Nanobody variants against a Gilvimarinus NTF2 family protein

A proline in a helix, its ring offering a small nonpolar surface, marks this site on a nuclear transport factor 2 family protein from Gilvimarinus. The binder is a nanobody, with three variable loops (CDR1, CDR2 and CDR3) on a framework. All structures and binding effects here are computed, not measured, and may be mistaken.

Target sequence: MPYFINRYTVAAVLFWLSSSVLAAPLETLIEGQTRAYNNHDVDAYSGYFHPDIEVYNYPDHPITAGHGALVEATSKTFKERKPQAVVENIMVLGDKAVTLEKASFNAGGMRRTAKIIKIYQFQDGLIRRMTFMN

Starting nanobody: QLQLQESGPGLVKPSETLSLTCTVSGGSIISRLYLWSWIRQPPGKGLEWIGHILYSGGTKYNPSLKNRVTISVDTSKNQFSLKLSSVTAADTAVYYCARFSLRRREIDSRGQGTLVTVSS

Here is the predicted structure of the unmutated complex.
């Protein structure tokens, strides 16, 4: 019970922290998800996503909906493309984040590279929506 | 019931490294839903966030301290640690370990705190 008694005090102090401190939780989630992606660890990667995850190509063209479909698509992608991503910049606003990433992957018998923007919306500490823009 | 307990020396000499360990009991440190955090309160001042760690090793640090801070996790001991190098009198504070809930976006458990004095 001690943390319930002090919730307002702790929350008020955290509210006075710099914008970089307020962004740090979502940055940590994005970096952890990226590490799982780079390890091609389907179970660890999929654990960052909400059960009702929706994935889009910008602006609103759907790719995947639901956690099961995400797992299946991710498993195929990790096997076939062996992707790697480096997060070059993260911007956070409330429950949303935008990343600039340098990606590499197998395609057409070659190793290809691209820069990608990802747009994230979080719910309950999980990625609820993810949009690719390139 | 989740409990966090700080341990480590209460007195550190200037220029040396402050080292603290947080032991977590009543729950596992292995969770994607929580960030294991260090905060401190210098005498007569407000709380200052030092940094946090995800159980898999990802860290974030307060930019004002980042060159002097290392936070680490030992999942086999259910512990996480703080090292703060090159300390001065300004680093004298009560140090707390805490659990930050990603779901609730707030600290939901905190240790009692330990005073660390930097003095020659």
């Amino acid at each position: 019970m001690p943390y319930f008694i002090n919730r307002y005090t702790v929350a008020a102090v955290l509210f006075w922290l710099s914008s970089s401190v307020l962004a740090a939780p979502l940055e940590t989630l994005i970096e952890g998800q990226t590490r799982a992606y780079n390890n091609h660890d389907v179970d660890a990667y999929s654990g960052y996503f909400h059960p009702d995850i929706e994935v889009y190509n910008y602006p609103d063209h759907p790719i995947t909906a639901g956690h099961g479909a995400l797992v299946e698509a991710t498993s195929k992608t990790f096997k076939e493309r062996k992707p790697q991503a480096v997060v070059e910049n993260i911007m956070v606003l409330g429950d949303k984040a935008v990343t600039l990433e340098k990606a590499s992957f197998n395609a057409g018998g070659m190793r290809r590279t691209a820069k990608i923007i990802k747009i994230y919306q979080f719910q309950d500490g999980l990625i609820r929506r993810m949009t690719f823009m390139n | 019931q989740l409990q966090l307990q700080e341990s480590g020396p209460g007195l550190v000499k200037p220029s040396e490294t402050l080292s603290l360990t947080c032991t977590v009991s009543g729950g596992s440190i292995i969770s994607r839903l929580y960030l294991w955090s260090w905060i401190r309160q210098p005498p007569g001042k407000g709380l200052e966030w030092i940094g946090h760690i995800l159980y898999s090793g990802g860290t974030k640090y307060n930019p004002s301290l980042k060159n002097r801070v290392t936070i680490s996790v030992d999942t086999s001991k259910n512990q996480f640690s703080l090292k703060l190098s090159s300390v001065t009198a300004a680093d004298t504070a009560v140090y707390y370990c805490a659990r930050f809930s990603l779901r609730r976006r707030e600290i939901d458990s905190r240790g009692q705190g330990t005073l660390v004095t930097v003095s020659s």

Residues are numbered sequentially along each chain, not by an antibody scheme, and the target's proline is P25. Every substitution is in the nanobody. Each design is compared with the baseline, the best design so far, which is initially the starting sequence.

What does S56Y do in CDR2? Predicted binding is much weaker. The serine only grazes the target's R35, and the tyrosine design has no reliable bound structure. A large ring may not fit here.

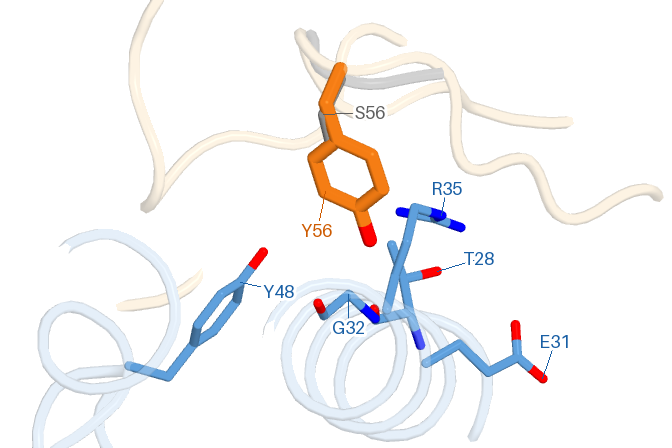
S56Y is overlaid on the earlier pose, with the old side chain gray, the new one orange and target residues T28, E31, G32, R35 and Y48 blue. Throughout, dashed lines are the polar contacts of just the one model drawn; the discussion ignores those that don't recur across predictions.

How does H52I, also in CDR2, fare? It greatly weakens predicted binding. The histidine lies against the target's A24, P25 and T28 and hydrogen bonds to T28. Isoleucine's side chain cannot make that bond, which may be why this design cannot be placed with confidence.

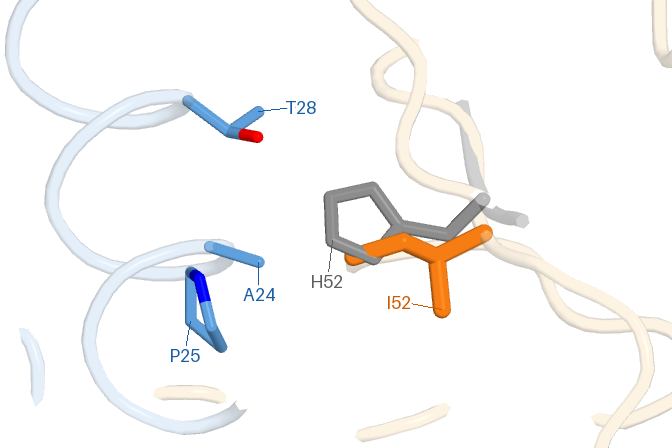
H52I is shown with target residues A24, P25 and T28.

What follows from R105K in CDR3? Predicted binding becomes far weaker. Arginine rests against the target's D95, whereas the lysine design's position is uncertain. Both are positive, so charge alone seems insufficient here.

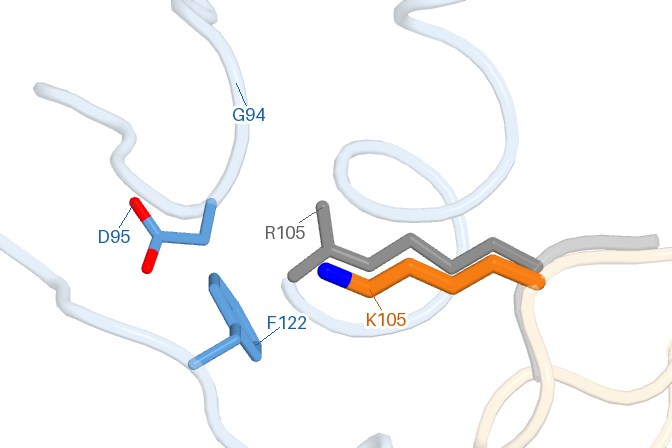
R105K is overlaid on the earlier pose, near target residues G94, D95 and F122.

What happens with D108S, further along CDR3? Predicted binding is weaker. The aspartate has no lasting contact with the target and the variant has no dependable pose, so contacts do not explain the loss.

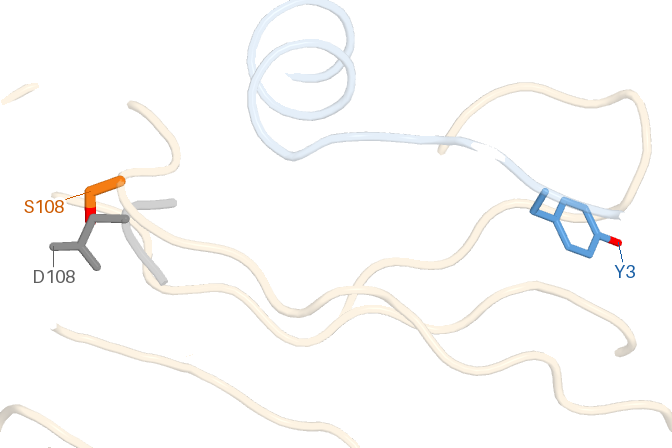
D108S is shown with the target's Y3.

How does L35Y in CDR1 compare? Its predicted binding is much weaker. Leucine sits against the target's P25 and T28, while the tyrosine design finds no convincing placement. The space may suit leucine's shape better than a longer, rigid ring.

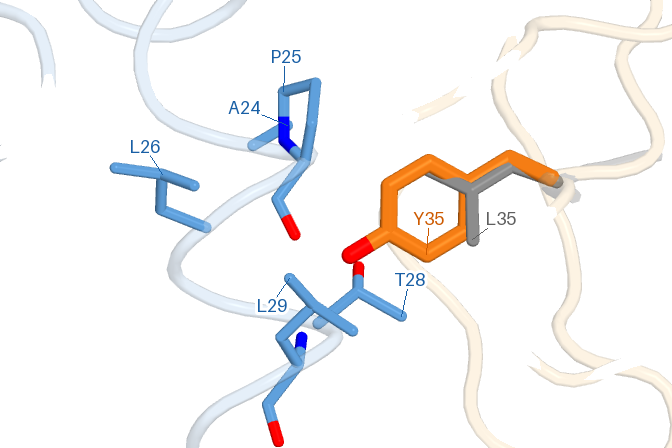
L35Y is overlaid on the earlier pose, near target residues including P25, T28 and L29.

And H52L, back in CDR2? Predicted binding is again far weaker, with no trustworthy pose. Two aliphatic side chains now fail to replace histidine, suggesting that its hydrogen bond to the target's T28, its flat ring, or both are important.

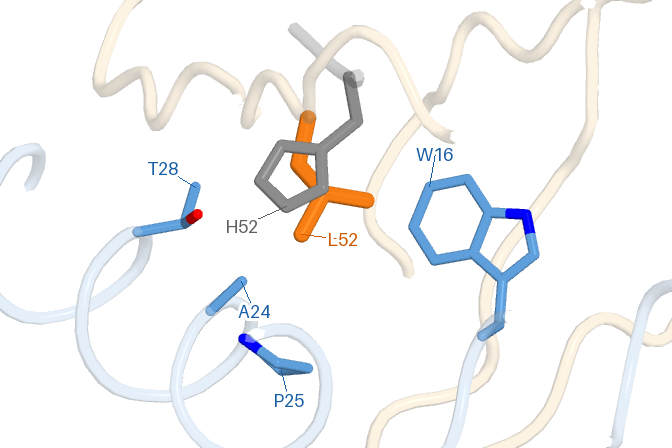
H52L is shown with target residues W16, A24, P25 and T28.

What is the effect of L35T in CDR1? It makes predicted binding much weaker and leaves the pose unresolved. Threonine is shorter and more polar, and probably covers the target's P25 and T28 poorly. Taken with the tyrosine result, this points to a need for a medium-sized hydrophobic side chain.

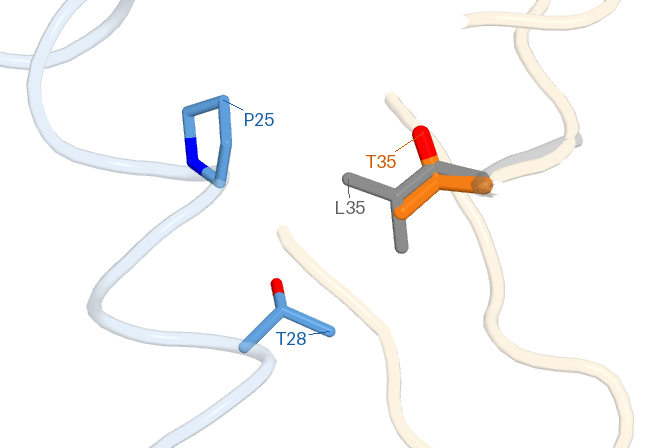
L35T is overlaid on the earlier pose, beside target residues P25 and T28.

Where does D108L in CDR3 lead? To much weaker predicted binding, with no reliable pose. Once more there is no steady target contact to lose. Since both serine and leucine fare worse, the aspartate may help shape the loop itself.

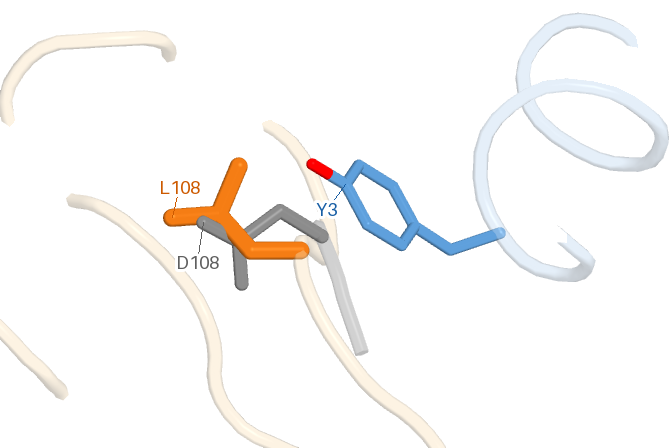
D108L is overlaid on the earlier pose, with the target's Y3.

What does R105S do in CDR3? Predicted binding is far weaker. Arginine's contact with the target's D95 gives way to an uncertain placement, perhaps because serine is too short to offer anything in exchange.

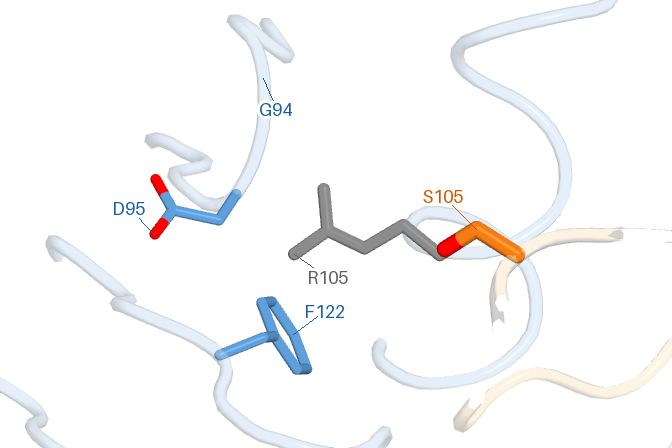
R105S is overlaid on the earlier pose, near target residues G94, D95 and F122.

What about R105Y at the same position? Predicted binding is much stronger, and this design becomes the baseline. The nanobody shifts: where arginine meets the target's D95, tyrosine lies against P25 and L26 and hydrogen bonds to the backbone of L22. A ring tipped with a hydroxyl can cover nonpolar surface while reaching a polar partner, which probably sets it apart from lysine and serine. The gain comes despite a lost salt bridge between the nanobody's R103 and the target's D124.

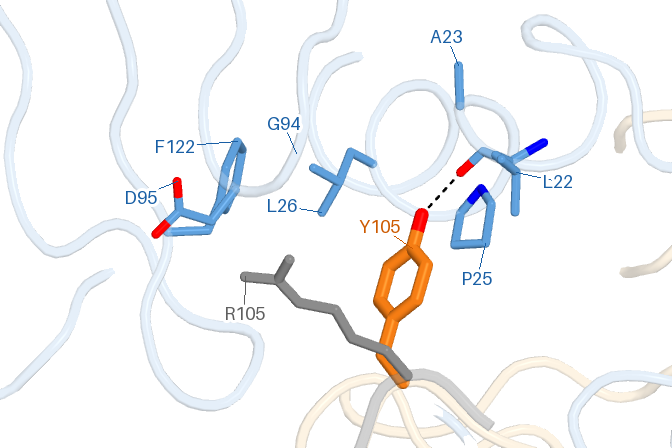
R105Y is shown with target residues including L22, P25, L26 and D95.

How does F100Y in CDR3 fare on this baseline? Predicted binding is much weaker. Phenylalanine touches the target's P25, but the tyrosine design cannot be positioned reliably. The only addition is a hydroxyl, which may be crowded or buried without a partner.

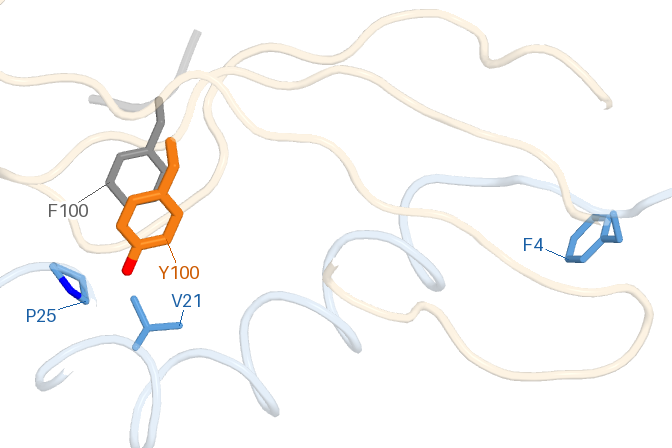
F100Y is shown with target residues F4, V21 and P25.

What comes of Y105A in CDR3? Far weaker predicted binding, with no settled pose. Alanine has neither the ring that covers the target's P25 and L26 nor a side-chain donor for the backbone of L22. This supports tyrosine's importance without separating its packing from its hydrogen bond.

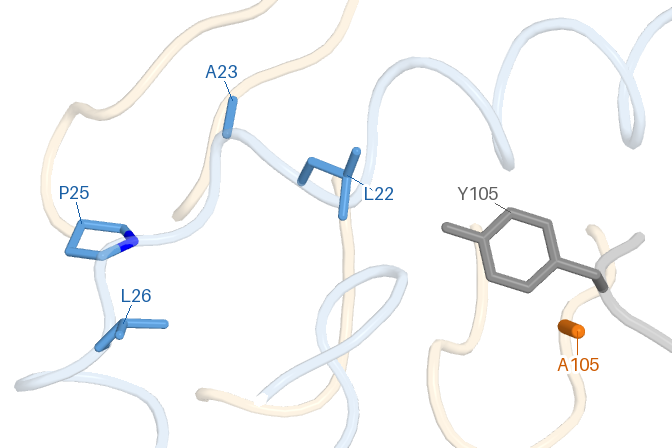
Y105A is shown with target residues L22, A23, P25 and L26.

How does R32V in CDR1 compare? Predicted binding is stronger, and the substitution joins R105Y in the baseline. Arginine lies against the target's G47 and hydrogen bonds to its backbone, whereas valine meets the target's Y48. The pose shifts, and the nanobody's L33 gains contact with the target's G125. Compact nonpolar packing beside an aromatic ring appears to outweigh the lost bond.

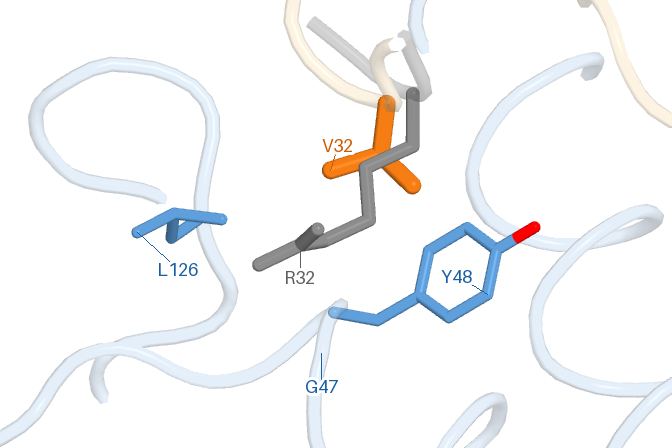
R32V is shown with target residues G47, Y48 and L126.

What happens with G58V in CDR2? It strengthens predicted binding and is carried forward too. Glycine only brushes the target's T28 and R35, while valine rests against E31 and R35, plausibly using the nonpolar stems of those charged side chains. The nanobody's S56 also gains a backbone hydrogen bond to the target's R35.

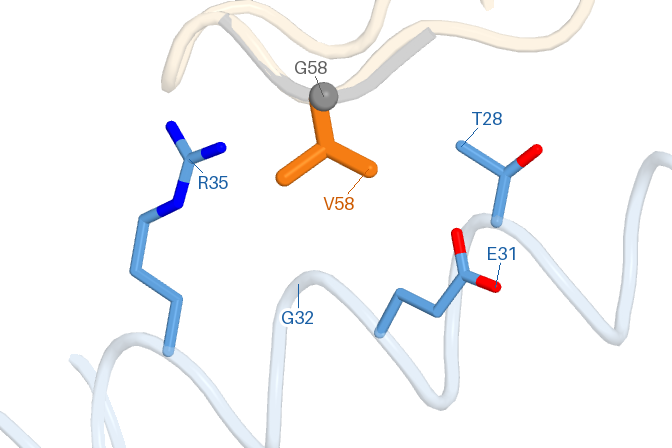
G58V is shown with target residues T28, E31, G32 and R35.

What does E106S change in CDR3? Predicted binding is about the same, so the baseline stands. Glutamate scarcely reaches the target's Y8 and serine makes no consistent contact, so little seems to be at stake.

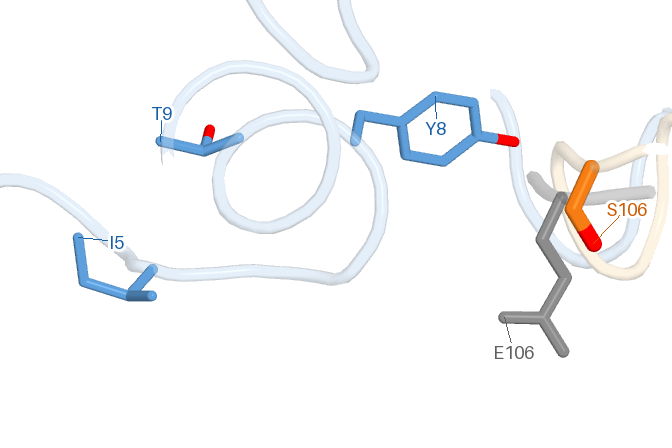
E106S is shown with target residues I5, Y8 and T9.

And T59R in CDR2? Predicted binding is essentially unchanged, and the substitution is not kept. Threonine and arginine both merely skim the target's E31. An opposite charge nearby does not guarantee a salt bridge.

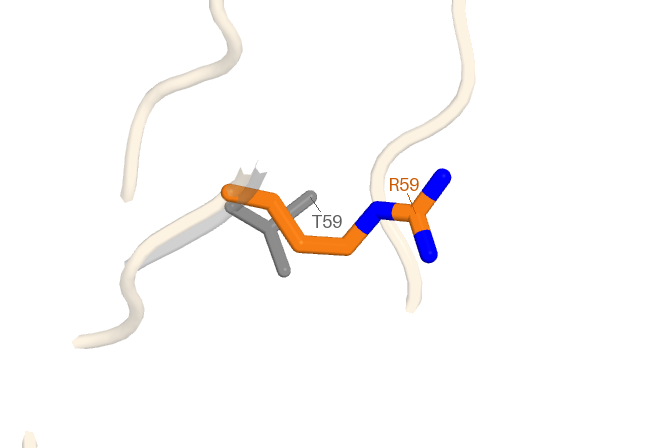
T59R is shown with no target residue close enough to draw.

The best design overall is R32V/G58V/R105Y, with a confidently modelled interface and much stronger predicted binding than the start.

Its sequence: QLQLQESGPGLVKPSETLSLTCTVSGGSIISVLYLWSWIRQPPGKGLEWIGHILYSGVTKYNPSLKNRVTISVDTSKNQFSLKLSSVTAADTAVYYCARFSLRRYEIDSRGQGTLVTVSS

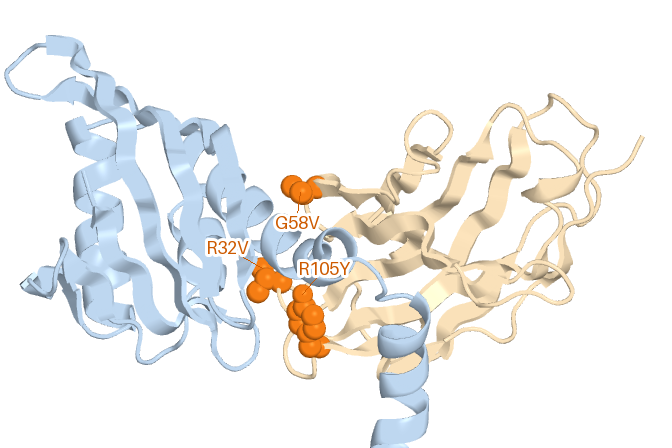
The whole final complex has the target in pale blue and the nanobody in pale orange, with side chains that differ from the start as orange spheres.

The predictions favor a binder that surrounds the target's P25, here with L35, H52, F100, L102 and Y105. They prefer a medium-sized aliphatic side chain at 35, histidine with its bond to the target's T28 at 52, a ring without a hydroxyl at 100, and tyrosine reaching the target's L22 backbone at 105. Around this core, they favor compact hydrophobic residues at 32, facing the target's Y48, and at 58, facing E31 and R35. In the model, the nanobody's W49 also covers the target's V21 and A24, and its K60 forms a salt bridge with the target's E27, though these two positions, like L102, are untested.

The predictions also favor keeping the nanobody's small S56 and its D108, despite their slight or absent side-chain contacts, and are indifferent to the substitutions tried at 59 and 106. They argue against tyrosine at 35, 56 or 100, threonine at 35, aliphatic replacements at 52, and lysine or a small side chain at 105.